Side-chain replacements in an antibody Fv modelled against a Paenibacillus NHLP leader peptide

The target was a natural product of the NHLP leader peptide family from Paenibacillus, and the sequence used may represent a single domain of it. Its site was a largely helical surface, with adjoining loops, that mixed charged and hydrophobic side chains.

Target sequence: MITVPSDRENELREQVIEKAWADSAFRLHLLTDPKAAILKEFGIDIPAEFNLKVLEETDDTFYLVLPKKPDDKDSLTSQVCVPRW

Starting Fv: VH: EVQLQESGPSLVKPSQTLSLTCSVTGDSVTFFKWSWIRKFPGNKLEYMGYIMFNGDTYYHPSLKSRISITRDTSKNQYYLQLNSVTTEDTATYYCARDNLYYWGQGTSVTVSS VL: DIVLTQSPATLSVTPGDSVSLSCRASQSISKNLHWYQQKSHESPRLLIKYATLRASGIPSRFSGSGSGTDFTLSINSVETEDFGMYFCQQNYDSPYTFGGGTKLEIK

Structure prediction before any mutation:
């Protein structure tokens, strides 16, 4: 399993966000079909067993993301095959 | 930090194939988009094309019949091949990582008999 | 192809002057317009991404504006290190294209 270093994941996330701010067609595609938008623009193929949800914040709406609760196996190092955004 | 360096011949004869290598350190060529750009005499820049995460490529339509961008992930390198060159292909060639924060130093290529 | 037209071709100024460089696209490109500086014997350097966002480490005297077809790079109080070539570039649609450049030179 290939891992993406965390600073590269942050760089990729920034590129996606900046593109979405600058390009309304990409932004619409990202909001409606995020896996297809990311594949087309960046060539990243997110496996079918994973879901990606894109949420757009507003001036009065913010999101608290609750990560999956770790279990005992998660105290060991694990690898992720896709960027974690 | 991320470094890119172009290498290849400085002189190529017309009708031959120009082959350039970009050696990358500090990053993996399997991430981001990796581009080739050239600057002609007279300071005109041309975005030739790129290779991205999954190996898909995009090329300038005027070059599409003669250009190939490939990579070797085991060597962390990517390549430009430009077939059937003419004197109009004389330029400084740059490799760069998109969003073009990182550029190679450029390599000057002259196409001449 | 999307054509980017930069004007003027040459701009002669004294250090301390404030200047504006124009880039005009042949069709709307939203904010997919980027500005680069290239000094003699150097590689291009990204200044402004997506029309208005300064790249990391770029001094605040550089700013960008515009959307659609008309874009401007502004340099407030030009410094001696700012002389060189300036290019705009679009990544809205393939093929990606550059403008013809504006040379900023000392008067």
């Amino acid at each position: 399993m290939i891992t993406v270093p965390s600073d590269r994941e942050n760089e990729l996330r920034e590129q996606v966000i900046e593109k979405a701010w600058a390009d309304s067609a990409f932004r619409l595609h990202l909001l409606t079909d995020p896996k297809a938008a990311i594949l087309k623009e960046f060539g990243i193929d997110i496996p079918a067993e994973f879901n990606l949800k894109v949420l757009e914040e507003t001036d009065d709406t913010f999101y608290l993301v609750l990560p999956k609760k770790p279990d005992d196996k998660d105290s060991l190092t694990s690898q992720v095959c896709v960027p974690r955004w | 930090e991320v470094q890119l360096q172009e290498s290849g011949p400085s002189l190529v004869k017309p009708s031959q194939t120009l082959s350039l290598t970009c050696s990358v350190t500090g990053d993996s060529v399997t991430f981001f988009k990796w581009s080739w750009i050239r600057k002609f005499p007279g300071n005109k820049l041309e975005y030739m094309g790129y290779i991205m995460f999954n190996g898909d490529t995009y090329y300038h339509p005027s070059l599409k019949s003669r250009i190939s961008i490939t990579r070797d992930t085991s060597k962390n390198q990517y390549y430009l091949q430009l077939n059937s060159v003419t004197t109009e292909d004389t330029a400084t060639y740059y490799c760069a990582r998109d969003n073009l924060y990182y550029w190679g130093q450029g390599t000057s290529v002259t196409v001449s008999s | 192809d999307i054509v980017l037209t930069q004007s003027p071709a040459t701009l002669s100024v004294t250090p301390g002057d404030s200047v504006s460089l124009s880039c005009r696209a042949s069709q709307s490109i939203s904010k997919n317009l980027h500005w680069y500086q290239q000094k003699s014997h150097e590689s291009p350097r990204l200044l402004i991404k997506y029309a208005t966002l300064r790249a990391s480490g770029i001094p605040s005297r550089f700013s960008g504006s515009g959307s659609g077809t008309d874009f401007t790079l502004s340099i407030n109080s030009v410094e001696t290190e700012d002389f060189g070539m300036y290019f705009c570039q679009q990544n809205y649609d393939s093929p990606y294209t550059f403008g013809g450049g504006t040379k900023l030179e000392i008067k």

Residues were numbered sequentially along each chain, with binder positions labelled heavy or light. At the start, the heavy chain lay against target R8 to Q15 and E41 to I44, while the light chain covered target E18 to D23. All structures and effects described here were predicted by computation and assessed at the interface, and none was measured. Each mutant was made from, and compared with, the current lead, initially the starting Fv.

The first mutant carried heavy M52F in CDR-H2, where the methionine had packed against target F42 and G43. Predicted binding was greatly reduced. No reliable binding pose emerged, possibly because a rigid ring fitted poorly where a flexible chain had lain.

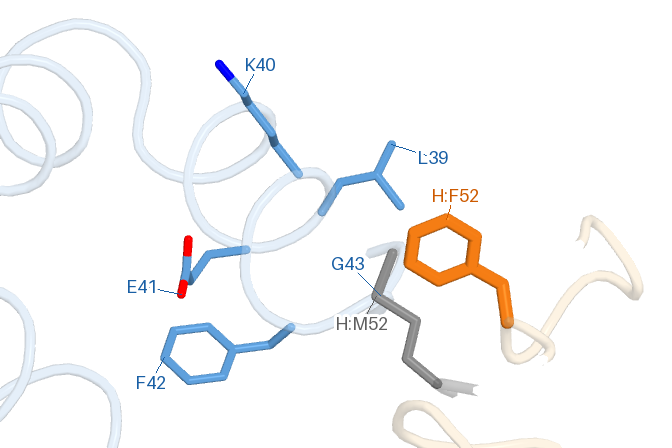
Heavy M52F beside target F42 and G43, with the old side chain in gray, the new one in orange and target residues in blue. Dashes in these pictures mark polar contacts in a single prediction; the description keeps to bonds found in a majority of the models.

Heavy F32Q changed a CDR-H1 ring that rested on target R8, E11, L12 and Q15. The replacement reduced predicted binding. The glutamine hydrogen-bonded to target Q15 and, through its backbone, to G43, and it touched I44, but the heavy K33 salt bridge to target E41 and the heavy N54 backbone bond to target G43 disappeared. The new polar contacts apparently could not make up for a ring spread across the helix.

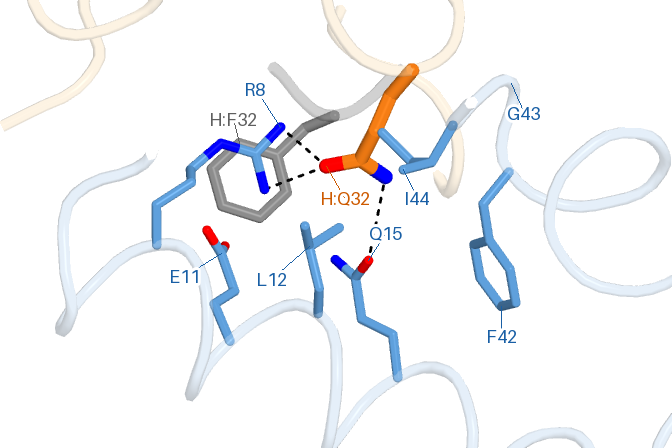
Heavy F32Q with target R8, E11, L12, Q15, G43 and I44.

Heavy F32S put serine in place of the same helix-packing ring. Predicted binding was reduced, and the complex could not be modelled with confidence. Together with the glutamine result, this suggested a need for hydrophobic bulk at this position.

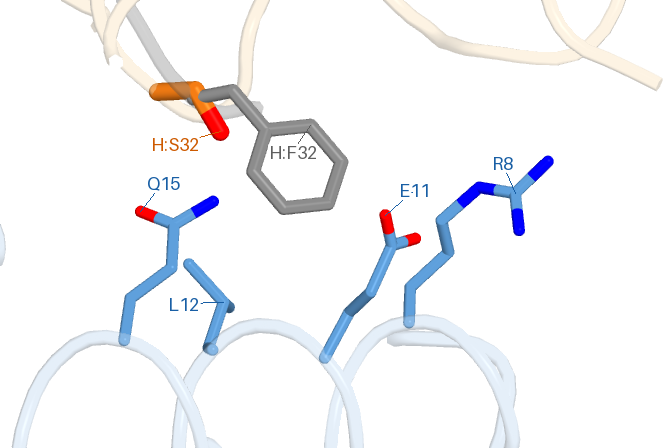
Heavy F32S, overlaid on the lead's pose, with target R8, E11, L12 and Q15.

In CDR-L2, light Y50V replaced a tyrosine lying across target E18, K19 and A22. A large reduction in predicted binding followed, with no dependable pose. Valine probably lacked the broad, flat face needed to cover these residues.

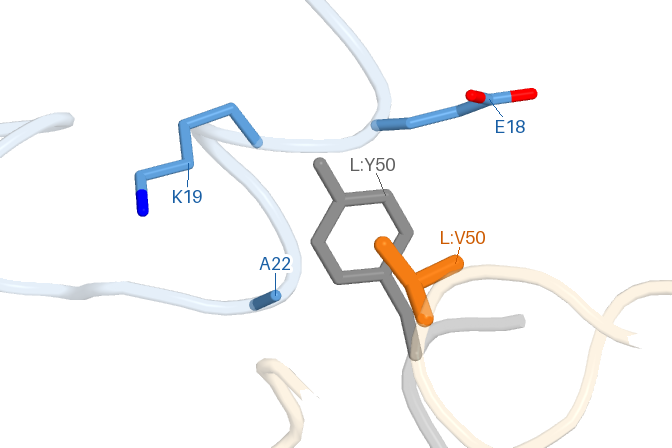
Light Y50V with target E18, K19 and A22.

Heavy D27L exchanged a CDR-H1 aspartate that packed against target R8 and formed a salt bridge with it. Predicted binding fell sharply, and the Fv had no well-defined placement. Leucine is uncharged, so the loss of the arginine's partner was the likely cause.

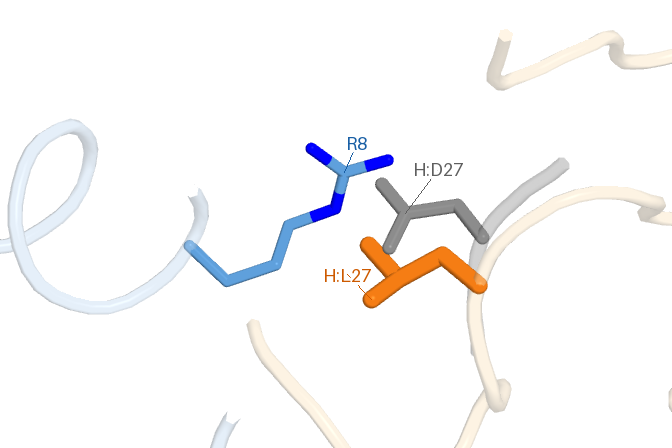
Heavy D27L, overlaid on the lead's pose, with target R8.

Heavy M52N substituted asparagine for the methionine against target F42 and G43. This greatly reduced predicted binding and left the pose uncertain. Since neither a short polar group nor a ring had served, the position seemed to suit a flexible nonpolar chain.

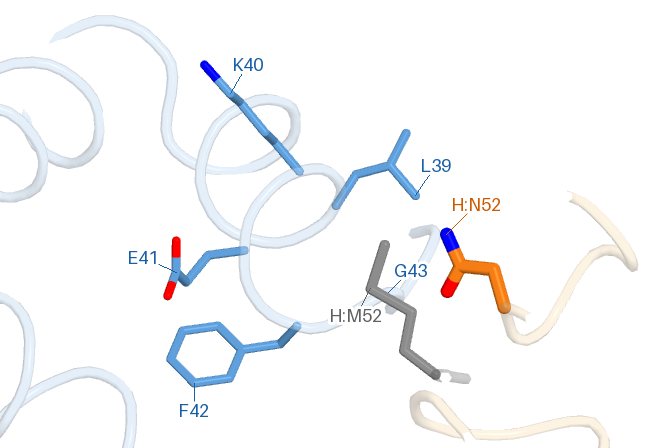
Heavy M52N with target L39 to G43.

Light Y92K, in CDR-L3, replaced a tyrosine that packed on target D23. Predicted binding was improved, and this mutant became the current lead. The lysine formed a salt bridge with D23, which plausibly suited a carboxylate better than contact with a ring did. Elsewhere, heavy F31 moved from target P5 to R8, and heavy R97 no longer sat close to the like charge of that arginine.

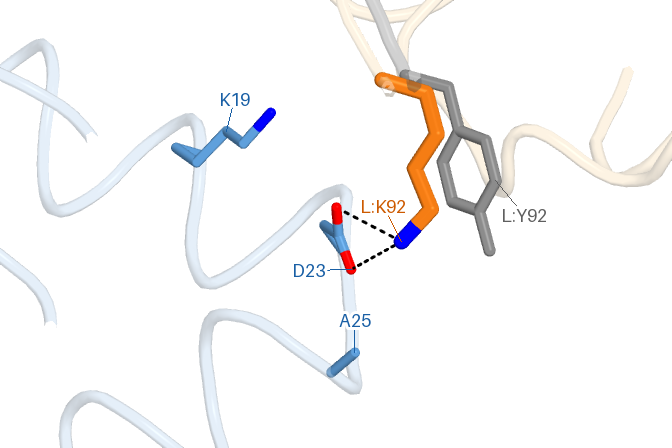
Light Y92K with target K19, D23 and A25.

Heavy M52F was then made in this lead, again removing the methionine on target F42 and G43. Predicted binding was reduced. The phenylalanine retained G43 but lost F42, neighbouring rings rearranged, and the salt bridge from heavy K33 to target E41 broke. The ring appeared to displace its surroundings instead of settling among them.

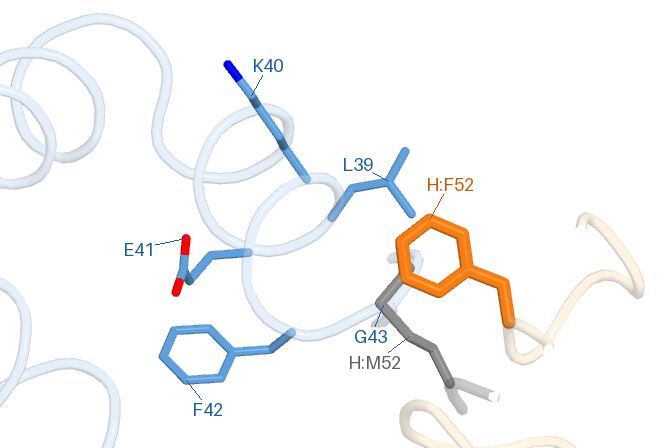
Heavy M52F in the light K92 background, with target L39 to G43.

In CDR-H3, heavy D98S altered an aspartate that only grazed target Q15. The mutant showed reduced predicted binding. The serine made marginal contact with target F42, while heavy F32 left target E11, heavy M52 left target F42, and heavy K33 traded its salt bridge for a bond to the target K40 backbone. The aspartate may have supported the loop's shape, since its direct contact explained little.

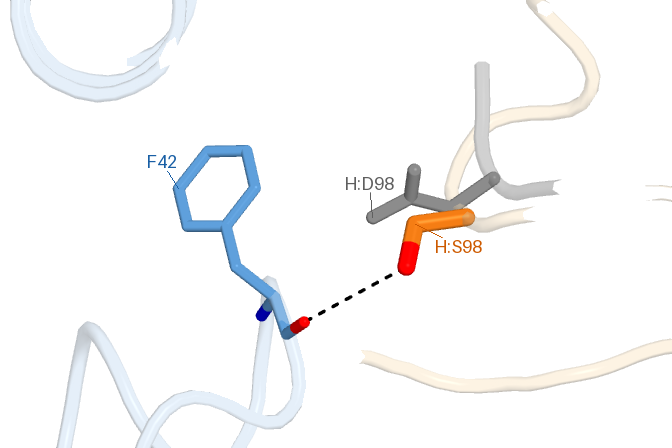
Heavy D98S, with the earlier binder overlaid on the mutant's pose, beside target F42.

Heavy N99L replaced the adjacent asparagine, by then also in only faint contact with target Q15. Predicted binding was essentially unchanged, and the lead was kept. The leucine found no consistent partner, and a backbone hydrogen bond from light N91 to target K19 was lost at no evident cost.

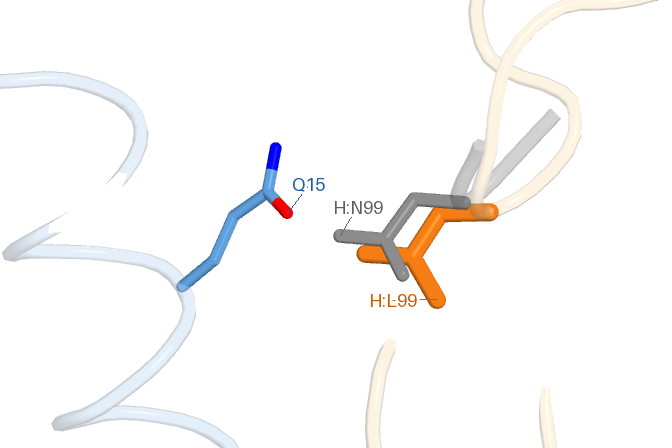
Heavy N99L with target Q15.

Heavy Y102W enlarged a CDR-H3 ring that scarcely reached target E11. This left predicted binding about the same and was not carried forward. The tryptophan made no lasting contact, and the light N91 bond was again lost. Like heavy 99, this position seemed too peripheral for added bulk to help.

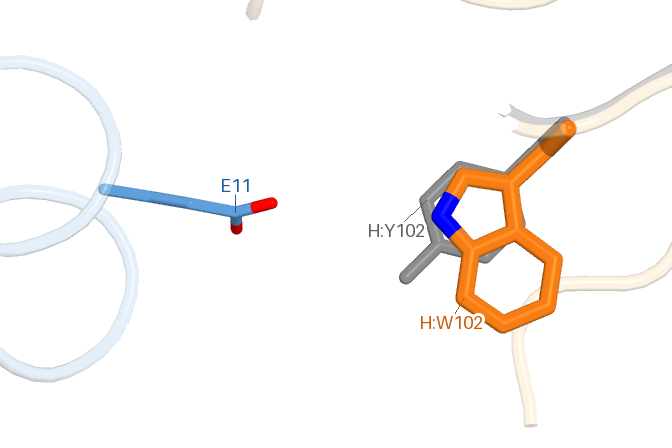
Heavy Y102W with target E11.

Heavy F31E introduced an acid where a CDR-H1 ring packed on target R8. Predicted binding was greatly reduced, and no credible pose was obtained. Although glutamate could in principle pair with arginine, heavy D27 already did so, and nonpolar cover was probably worth more here than another charge.

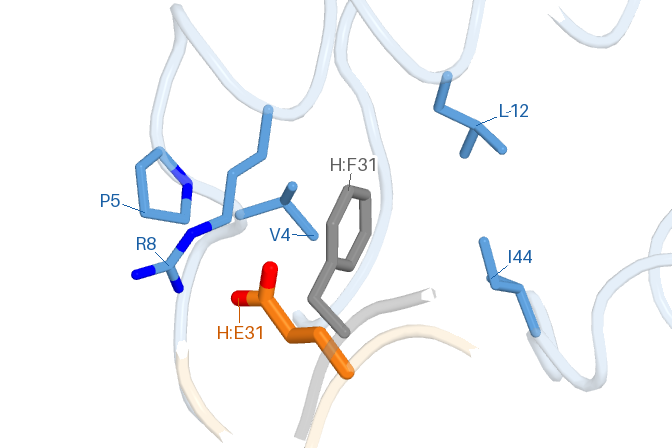
Heavy F31E, overlaid on the lead's pose, with target V4, P5, R8, L12 and I44.

Light S30E lengthened a CDR-L1 serine that just brushed target A22 and D23. It improved predicted binding and joined light K92 in the current lead. The glutamate packed on target D23 and S24 and hydrogen-bonded to both the side chain and backbone of S24. These bonds apparently outweighed its proximity to the like charge of D23, which light K92 may have tempered. The gain came despite heavy F32, K33 and M52 losing their respective contacts with target E11, the E41 side chain and F42.

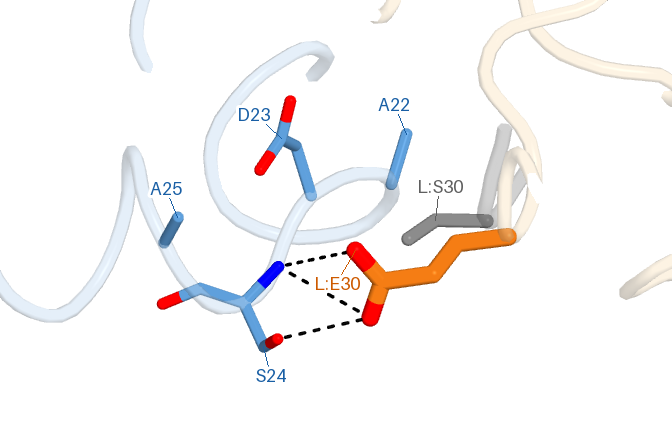
Light S30E with target A22, D23, S24 and A25.

Heavy F53Y added a hydroxyl to a CDR-H2 ring that now touched target L39, G43, I44 and D45. Predicted binding was little changed, so phenylalanine stayed. The tyrosine kept only G43 and I44, suggesting that the outlying contacts contributed little.

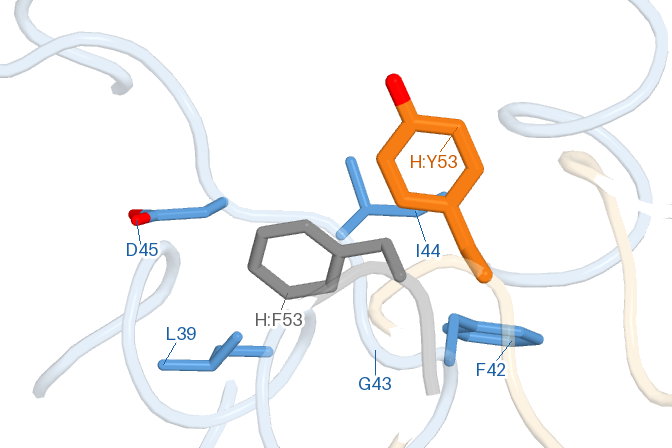
Heavy F53Y with target L39, G43, I44 and D45.

Heavy F53V shrank the same ring, on target L39 and G43 to D45, to a small branched group. Predicted binding improved, and the replacement was carried forward. The valine packed on target I44 and formed a hydrogen bond between its own backbone and that of target F42. Heavy F32 regained target E11, heavy K33 its salt bridge to target E41, and heavy M52 its packing on target F42. Either ring may have prevented the loop from seating this closely.

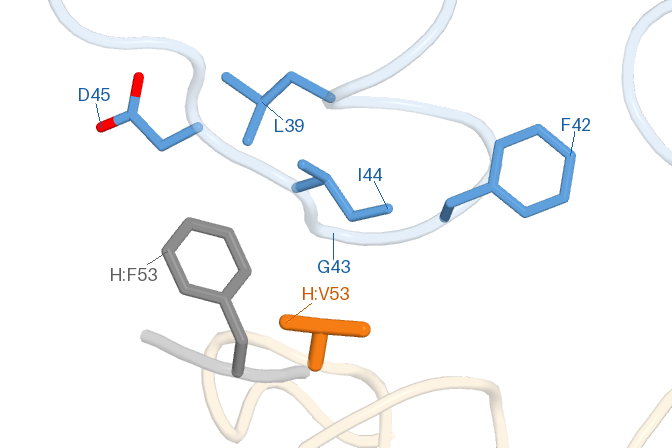
Heavy F53V with target L39, F42, G43, I44 and D45.

Light Y50R placed arginine where the tyrosine spanned target E18, K19 and A22. The result was greatly reduced predicted binding. Arginine formed a salt bridge with E18 and kept A22, but no longer packed on K19. Light K49 and L53 lost their packing on target E18, and heavy V53 lost its backbone bond. As with valine, the aromatic face seemed to be missed, and a new charge pair did not compensate.

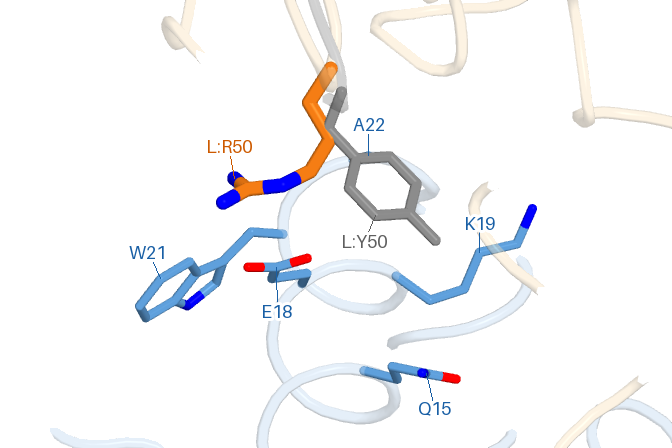
Light Y50R with target E18, K19 and A22.

Light K31E reversed the charge of a CDR-L1 residue that packed on target A22 and bonded to it backbone to backbone. Predicted binding was effectively unchanged, and lysine was retained. Glutamate made the same contacts, consistent with a role that depended mainly on the backbone.

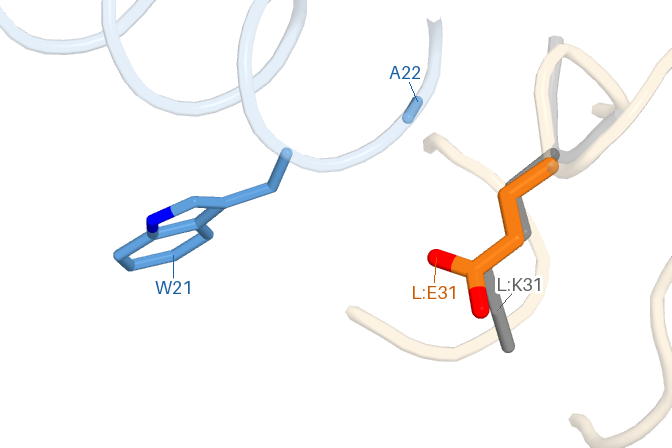
Light K31E with target W21 and A22.

Light K49T replaced a framework lysine that formed salt bridges with target E14 and E18 and packed on the latter. Predicted binding was reduced. The threonine hardly reached E18, and the heavy V53 backbone bond was lost as well. A short neutral side chain presumably offered these glutamates neither the reach nor the charge they needed.

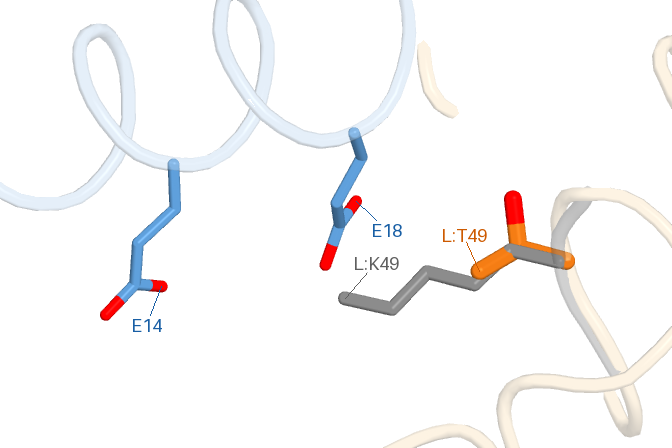
Light K49T with target E14 and E18.

The best design overall combined light Y92K, light S30E and heavy F53V. Its predicted binding was greatly improved over the starting Fv, although the modelled interface was only moderately confident.

Final Fv: VH: EVQLQESGPSLVKPSQTLSLTCSVTGDSVTFFKWSWIRKFPGNKLEYMGYIMVNGDTYYHPSLKSRISITRDTSKNQYYLQLNSVTTEDTATYYCARDNLYYWGQGTSVTVSS VL: DIVLTQSPATLSVTPGDSVSLSCRASQSIEKNLHWYQQKSHESPRLLIKYATLRASGIPSRFSGSGSGTDFTLSINSVETEDFGMYFCQQNKDSPYTFGGGTKLEIK

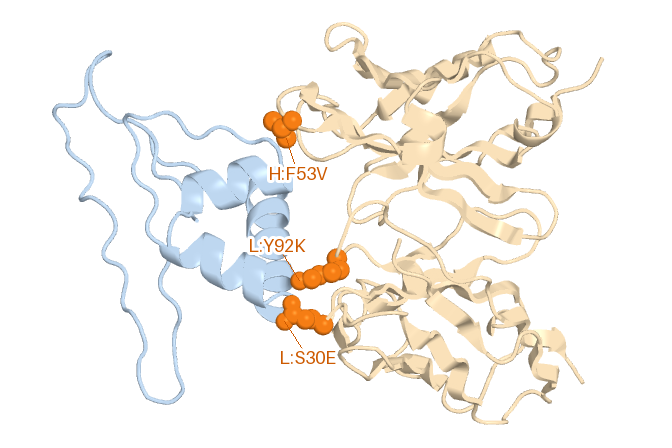
The final complex, with the target in pale blue, the binder in pale orange and side chains that differ from the start as orange spheres.

Taken together, the predictions favored a binder that matched the target's charges: an acid at heavy 27 for target R8, and lysines at light 49 for target E14 and E18 and at light 92 for target D23. They favored aromatic rings over the helix, at heavy 31 and 32 against target R8 and L12 and at light 50 against target E18, K19 and A22. Around target F42 to I44, they preferred flexible methionine at heavy 52 and compact valine at heavy 53, with backbone hydrogen bonds securing the loop. At target S24, they favored a long hydrogen-bond acceptor, glutamate, at light 30.

The changes to avoid were smaller, polar or charged substitutes for the helix-packing rings, a ring or short polar group at heavy 52, and removal of the charge at heavy 27, heavy 98 or light 49. Light 31, heavy 99 and heavy 102 tolerated the replacements tested but offered no predicted gain.